# Side-chain substitutions in a minibinder against a pirin family protein

The target is a pirin family protein from Bacteroidota, and the sequence shown may be one domain of it.

Target sequence: MPFKLYPETARGKADHGWLNARHTFSFSSWHDPEKIHFGVLRVLNDDRIAAGMGFGMHPHDNMEIITIPLSGSVRHRDSMGNEGTIGSGEIQVMSAGSGVTHSEFNASRTDELSLFQIWIFPDTKNVAPRYDQWDYSSKEKNNIWTTLVSPQSVGEGSWIHQDVYLKTGRFDTAETVHIHTRGKGYGLFLMVIEGEINILDQSLGARDAMGIWDEDSIPIQCTKASRLLLIDLPMNT

The starting design is a minibinder of 69 residues: MILKEYENEDGDKLIFEDSEDDPDIVDVYFVRGDDKVILVAVGPEFLPKMIPYYLDLFNKNVDLSEFQR

Computed backbone of the complex, before any changes:
Amino acid sequence: MPFKLYPETARGKADHGWLNARHTFSFSSWHDPEKIHFGVLRVLNDDRIAAGMGFGMHPHDNMEIITIPLSGSVRHRDSMGNEGTIGSGEIQVMSAGSGVTHSEFNASRTDELSLFQIWIFPDTKNVAPRYDQWDYSSKEKNNIWTTLVSPQSVGEGSWIHQDVYLKTGRFDTAETVHIHTRGKGYGLFLMVIEGEINILDQSLGARDAMGIWDEDSIPIQCTKASRLLLIDLPMNT
Amino acid sequence: MILKEYENEDGDKLIFEDSEDDPDIVDVYFVRGDDKVILVAVGPEFLPKMIPYYLDLFNKNVDLSEFQR
Repeated sequence: MPFKLYPETARGKADHGWLNARHTFSFSSWHDPEKIHFGVLRVLNDDRIAAGMGFGMHPHDNMEIITIPLSGSVRHRDSMGNEGTIGSGEIQVMSAGSGVTHSEFNASRTDELSLFQIWIFPDTKNVAPRYDQWDYSSKEKNNIWTTLVSPQSVGEGSWIHQDVYLKTGRFDTAETVHIHTRGKGYGLFLMVIEGEINILDQSLGARDAMGIWDEDSIPIQCTKASRLLLIDLPMNT
Repeated sequence: MILKEYENEDGDKLIFEDSEDDPDIVDVYFVRGDDKVILVAVGPEFLPKMIPYYLDLFNKNVDLSEFQR
């Protein structure tokens, strides 16, 4: 079959009192040999972070790191001298390259933070570290994909050091959505953030996901108004 | 400034100290041998919950370095 299901119920789980995490791929102490990565996509974590808590300064290298707050705000500081707050409707991109340390914690002392953490393998090792963030919510239009991240050569939204497009969209039930692979060697990773869809004879609800390859055009039927995340990526690492 | 420091029979340490980078944050570290890892950044008003939580795990000899991001 040219697809693989990643149901919400099959995710690795971590609960550290202040952190509730759901892992799509093997991460930390959780290991599933059938869920290591999908193409160049290494991490897709669905995290909830308690008020007043977060990750103190910690290092990364040779990883493209994307944060999408779903509710609440993330406070970021890094070894490059950047600092900022990233709220719902914004996206953060960090290319760790030759090495960076950063902190990321809940900007609120009263409210829970919910976010996606996405790690993508870079196409080039030891590039200069970089940071970017931007507000995509003002550019979203109903029933239209918005590009959040693209390759450096394209430069739509934020860019990363990998041949990857990250897109989001909100679609109503009257819309049949078509997504397309870029052809041989490329795949699609589709996440239902909210809502319910039918795709390839499968029903996906909130936080369910599907990896797809070797298909040219795939229709999606939204059975409820749905918010979707799409990652268009190389399958070879 | 170190606010609390605990040491077990194996010489591991659990440390709560003021963040050098953010005056409103306390950093929590686990130290084993030459390795020092940060476990969480926490607002000081939440320490009454977080000290017992990490201290309990630490006293059970859980390898806390496995819980980092």

The binder's fourth strand lies along target residues Gly52 to Gly56, with backbone hydrogen bonds from binder Ala41 to target Gly54 and from binder Gly43 to target Gly52. The binder's helix covers target Met53, Trp18 and His16. On one flank, a binder loop reaches target Arg75, Arg77 and Phe105. On the other, the binder's terminal Arg69 forms salt bridges with target Asp47 and Glu104.

All structures and binding effects described here are computed, not measured. Each variant is built on the running best and compared with it.

## D21H/G43L

This variant is expected to be a much stronger binder. In the binder's loops, His21 keeps the backbone hydrogen bond to target Arg77 and adds contact with target Met57. Leu43 preserves the bond to target Gly52 and, unlike glycine, brings a side chain that rests against target Gly52, Phe105 and Arg109. Binder Glu45 also nestles against that arginine. Burying more surface probably helps, though the two contributions cannot be separated. Both substitutions enter the running best.

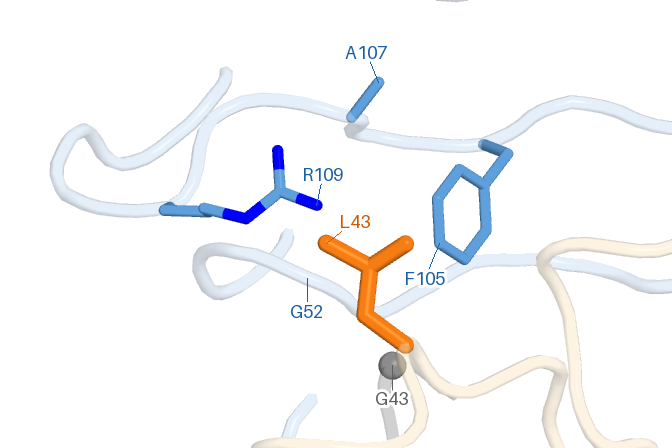
G43L near target Gly52, Phe105 and Arg109, with the old side chain in gray, the new one in orange and target residues in blue. The close-ups each come from a single predicted structure, whose polar contacts are dashed; the discussion ignores those that don't recur across predictions.

## I38H/L43T

Predicted binding is sharply reduced, and neither substitution is kept. On the binder's strand, His38 touches target Phe55 as well as Gly56. Binder Thr43 still bonds to target Gly52 but no longer reaches Phe105 or Arg109, and binder Ala41 also loses target Phe105. The shorter, more polar threonine may undo the packing that leucine supplies, although the histidine could share responsibility.

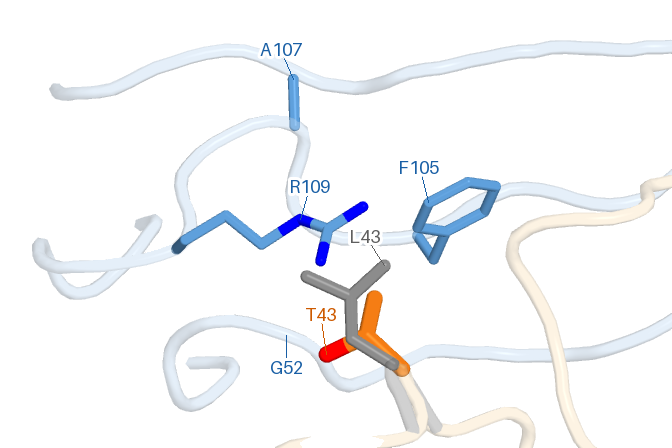
L43T with target Gly52, Phe105, Ala107 and Arg109.

## A41G/F46L

The variant ranks far lower and is set aside. Binder Gly41 keeps the backbone bond to target Gly54, but without a methyl group it loses target Phe105. In the helix, binder Leu46 covers target Gly52 and Met53 yet misses Ala51 and Arg109, which the phenylalanine ring reaches. Binder Tyr53 also parts from target Gly17. Both substitutions remove nonpolar surface, and glycine may additionally loosen the strand.

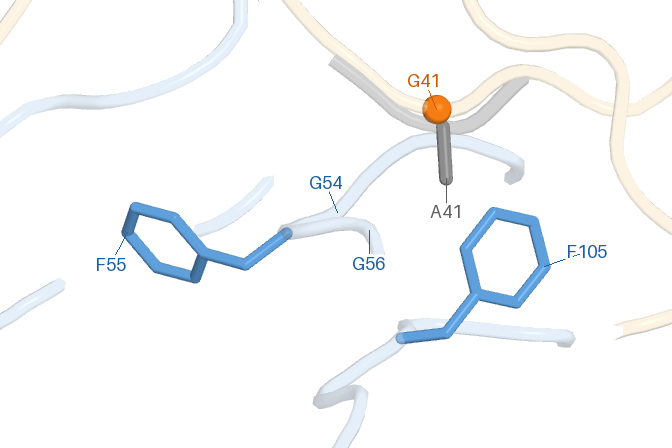
A41G with target Gly54, Phe55, Gly56 and Phe105.

## V40R/F46V

The predicted effect is strongly negative, so the running best stands. No reliable binding arrangement emerges, leaving no new contacts to interpret. Before the change, binder Val40 lies against target Trp18 and Met53, and binder Phe46 covers that same methionine. Putting a charge into this nonpolar patch while shrinking the nearby ring plausibly disrupts the center of the interface.

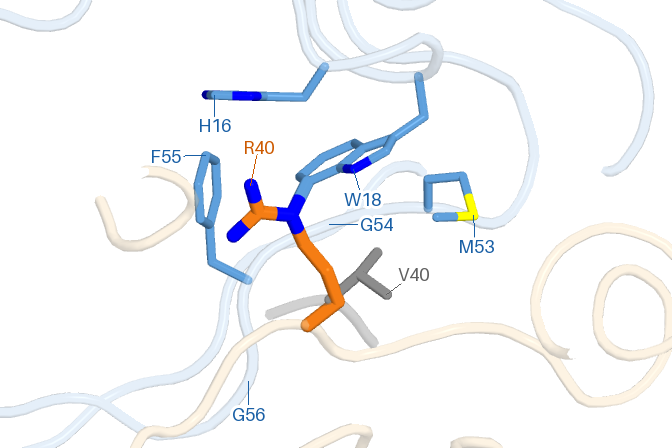
V40R with target His16, Trp18, Met53 and Phe55.

## Y53T/R69W

This pair is expected to give a weaker binder and is dropped. Binder Tyr53 leans on target His16 and Gly17 and hydrogen-bonds to their backbone, whereas threonine makes no lasting contact. Binder Trp69 finds target Trp18 and Leu19 and retains Phe55 and His58, but cannot form arginine's salt bridges to Asp47 and Glu104. The added nonpolar contacts, and a new backbone bond from binder Phe67 to target His16, apparently fail to compensate.

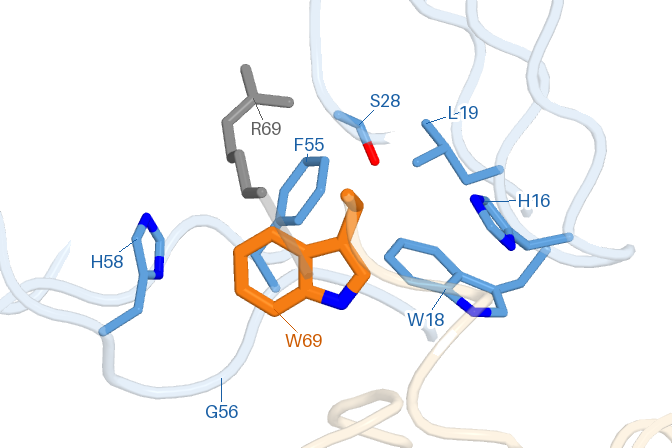
R69W with target Trp18, Leu19, Phe55 and His58.

## E66H/R69V

Predicted binding is reduced, and the running best is retained. Position 66 of the binder's tail is peripheral here: glutamate grazes target His16, Ser28 and Ser29, and histidine grazes only His16. Binder Val69 touches target Leu19 and Phe55 but gives up both salt bridges, along with His58 and Gln117. Binder Tyr53 also loses its bond to target His16. The missing positive charge is a likely cause, though it is not tested alone.

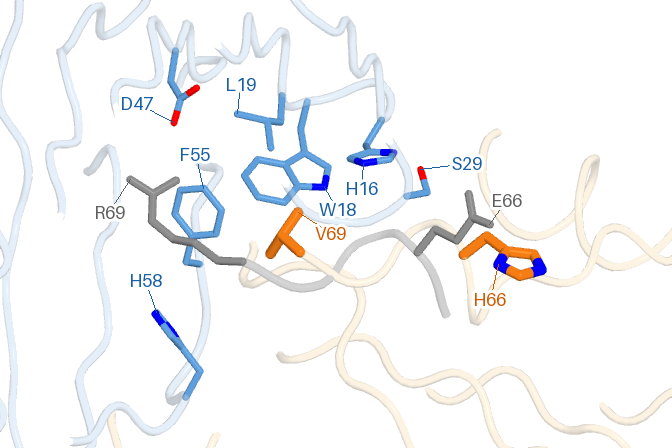
R69V and E66H with target His16, Leu19, Ser29, Asp47 and Phe55.

## I25W/V40M

This variant ranks higher and becomes the running best. Binder Ile25, in a loop, touches only target Phe105, while tryptophan's broad ring also spans Gly52, Met53 and Ala107. Binder Met40 keeps valine's nonpolar partners, target Trp18 and Met53.

The surroundings adjust too. Binder Asp22 gains a hydrogen bond to target Ser103 and contact with Phe105, while binder Leu43 loses Phe105 and binder Tyr53 loses its bond to target Gly17. Wider coverage by tryptophan is an appealing explanation, but methionine may also contribute.

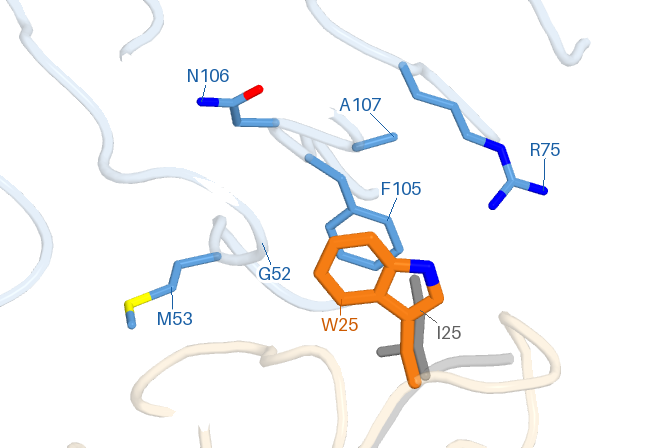
I25W with target Gly52, Met53, Phe105 and Ala107.

## D22E/F67W

Predicted binding is essentially unchanged, so the pair is not adopted. The longer binder Glu22 forms salt bridges with both target Arg75 and Arg77, where aspartate engages only Arg77, but it loses the hydrogen bond to Ser103. Binder Trp67 rests on target His16 just as phenylalanine does. One polar interaction seems to be traded for another, and the larger ring finds no new partner.

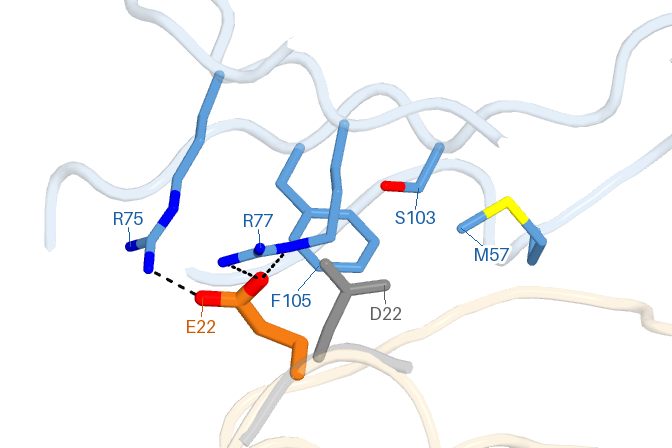
D22E with target Arg75, Arg77, Ser103 and Phe105.

## I38L/K49N

The variant is expected to be a much weaker binder and is discarded. Binder Leu38 meets target Gly56, as isoleucine does. In the helix, binder Lys49 only brushes target Gly17 and Met53, and asparagine has no persistent partner. Binder Tyr54 even gains a bond to the backbone of target His16. These contacts do not explain so large a drop. Leucine suits strands less well than isoleucine, and asparagine suits helices less well than lysine, so the cost might lie within the binder.

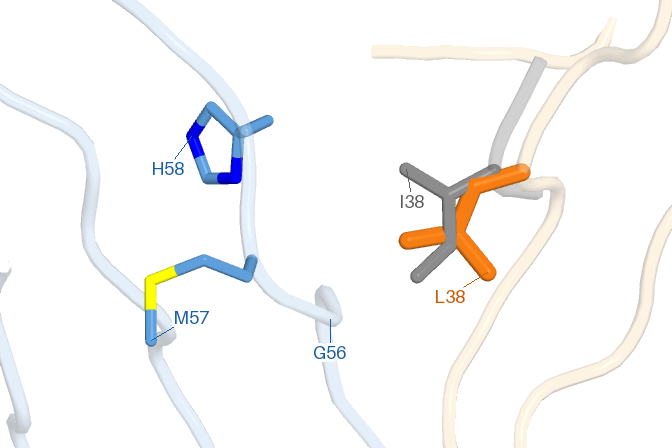
I38L with target Gly56, Met57 and His58.

## F46K/Y53W

The predicted effect is large and negative, and neither helix substitution is carried forward. Binder Lys46 retains target Gly52 and Met53 but loses Ala51 and Arg109, and binder Glu45 no longer nestles against that arginine. Binder Trp53 touches target His16 but not Gly17. Lysine lacks phenylalanine's flat face and brings a positive charge near an arginine, while tryptophan may fit its site less well than tyrosine.

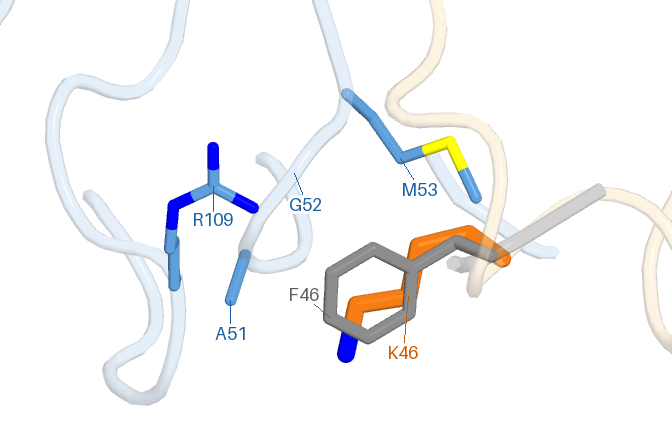
F46K with target Ala51, Gly52, Met53 and Arg109.

## Y53F/F67W

This variant ranks about level with the running best, which stays in place. Binder Phe53 preserves tyrosine's contacts with target His16 and Gly17, and binder Trp67 keeps the contact with His16. The tyrosine hydroxyl therefore appears dispensable in this background, with the six-membered ring doing the useful work.

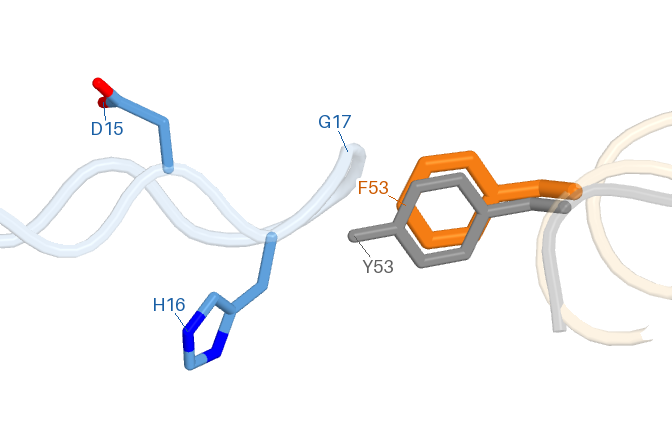
Y53F with target Asp15, His16 and Gly17.

## Y53S/E66D

Predicted binding falls steeply, and the pair is rejected. Binder Ser53 is too short to maintain contact with target His16 and Gly17, and binder Met50 loses target Trp18. Binder Asp66 only skims the target, without the backbone hydrogen bond to Ser28 that position 66 makes in the running best. Removing the ring may unsettle the helix's seating, though the tail change could add to the loss.

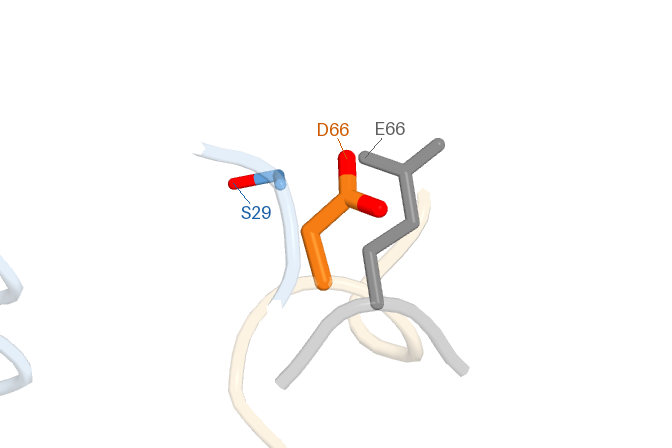
E66D with target Ser29.

## I38V/A41S

The predicted effect is roughly neutral, and the running best stays as it is. Binder Val38 makes only faint contact with target Gly56, but shares isoleucine's strand-favoring branch at the beta carbon. Binder Ser41 keeps both the backbone bond to target Gly54 and the contact with Phe105. Unlike glycine, serine has a beta carbon, which may be enough at this position.

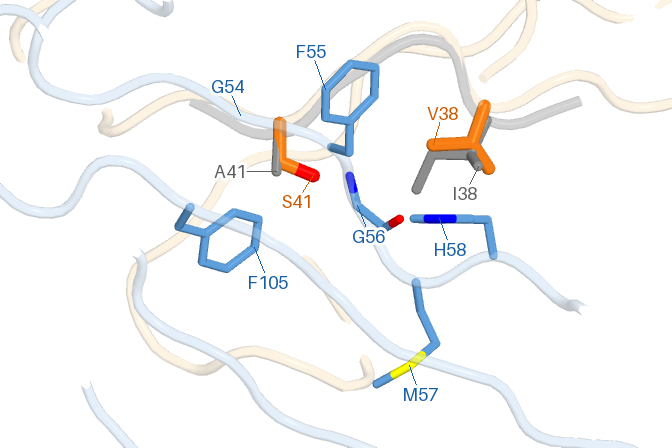
A41S and I38V with target Gly54, Phe55, Gly56 and Phe105.

## D22E/A41S

Predicted binding is again about the same, so neither substitution is taken up. Binder Glu22 exchanges the bond to target Ser103 for a salt bridge with Arg75, and binder Ser41 preserves alanine's contacts. Binder Lys49 gains a hydrogen bond to the backbone of target Gly17, without evident benefit. An extra polar contact need not help, since the groups involved must give up interactions with water.

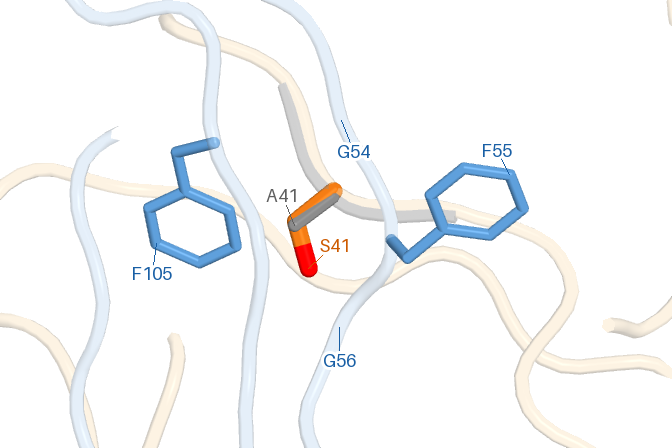
A41S with target Gly54, Phe55, Gly56 and Phe105.

## Y53F/E66L

The variant ranks alongside the running best and does not replace it. Binder Phe53 again covers target His16 and Gly17. Binder Leu66 keeps the backbone hydrogen bond to target Ser28 despite having no charge. This suggests that the position of the tail's backbone matters more here than the glutamate's acidic group.

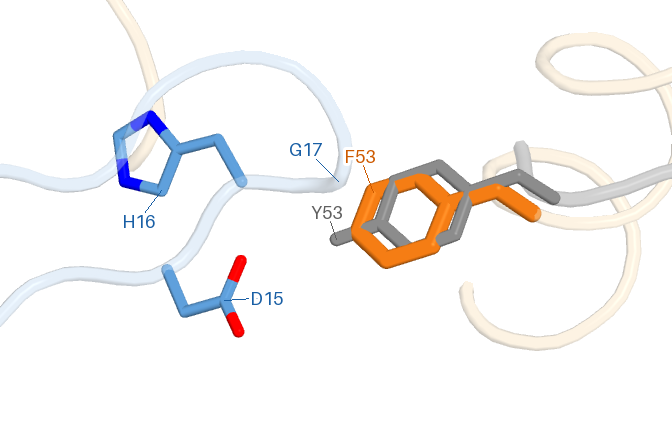
Y53F beside target Asp15, His16 and Gly17.

## Y53P/F67Q

This pair is expected to be a weaker binder and is not retained. Binder Pro53 has no stable target contact and may distort the helix, since proline lacks a backbone amide hydrogen. Binder Gln67 still touches target His16. The losses extend further: binder Met50 leaves target Trp18, and binder Arg69 loses both its salt bridge to target Asp47 and its contact with Gln117. Either substitution could contribute to these shifts.

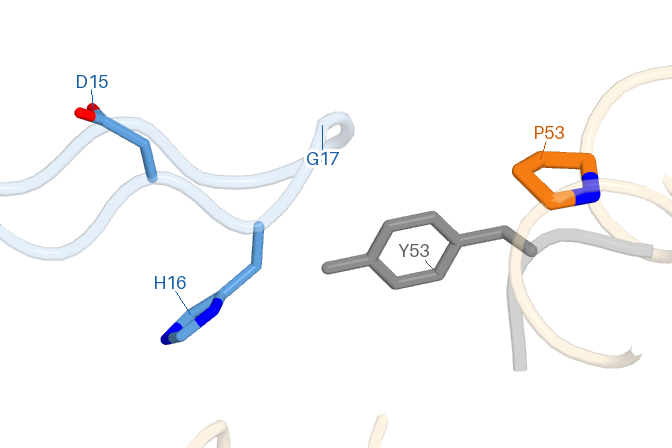
Y53P with target Asp15, His16 and Gly17.

## The final design

The best design overall carries D21H/I25W/V40M/G43L. It ranks far higher than the starting design, and its interface is predicted with confidence.

Final sequence: MILKEYENEDGDKLIFEDSEHDPDWVDVYFVRGDDKVILMAVLPEFLPKMIPYYLDLFNKNVDLSEFQR

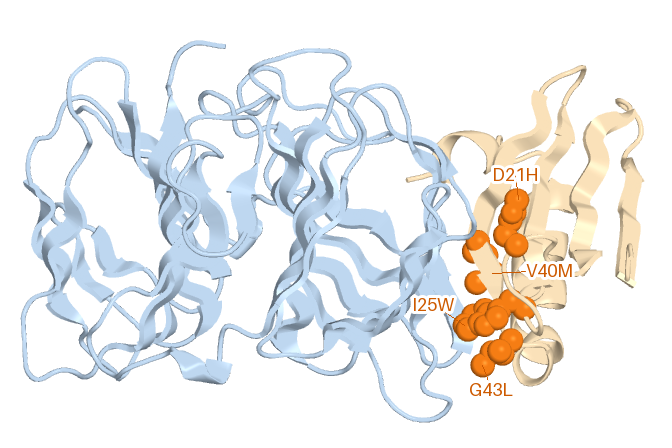
The whole final complex, with the target in pale blue, the binder in pale orange and side chains that differ from the start as orange spheres.

## What this target wants from a binder

The predictions favor backbone pairing with target Gly52 and Gly54, surrounded by broad nonpolar coverage. On the binder, that means tryptophan at 25 over target Met53 and Phe105, leucine at 43 and phenylalanine at 46 toward target Gly52 and Arg109, and methionines at 40 and 50 against target Trp18 and Met53. Binder position 41 accepts alanine or serine, and position 38 isoleucine or valine.

Around this core, the favored binder has tyrosine or phenylalanine at 53 against target His16 and Gly17, and an aromatic ring at 67. It also has histidine at 21 near target Met57, an acidic residue at 22 facing target Arg77, and arginine at 69 for target Asp47 and Glu104. Position 66 tolerates leucine as well as glutamate.

The predictions argue against replacing binder Phe46, putting a charge at 40 or glycine at 41, shortening Leu43, removing the ring at 53, or neutralizing Arg69. Even the mild-looking I38L/K49N is predicted to be costly. Because every substitution is tested with a partner, these preferences for individual positions remain inferences.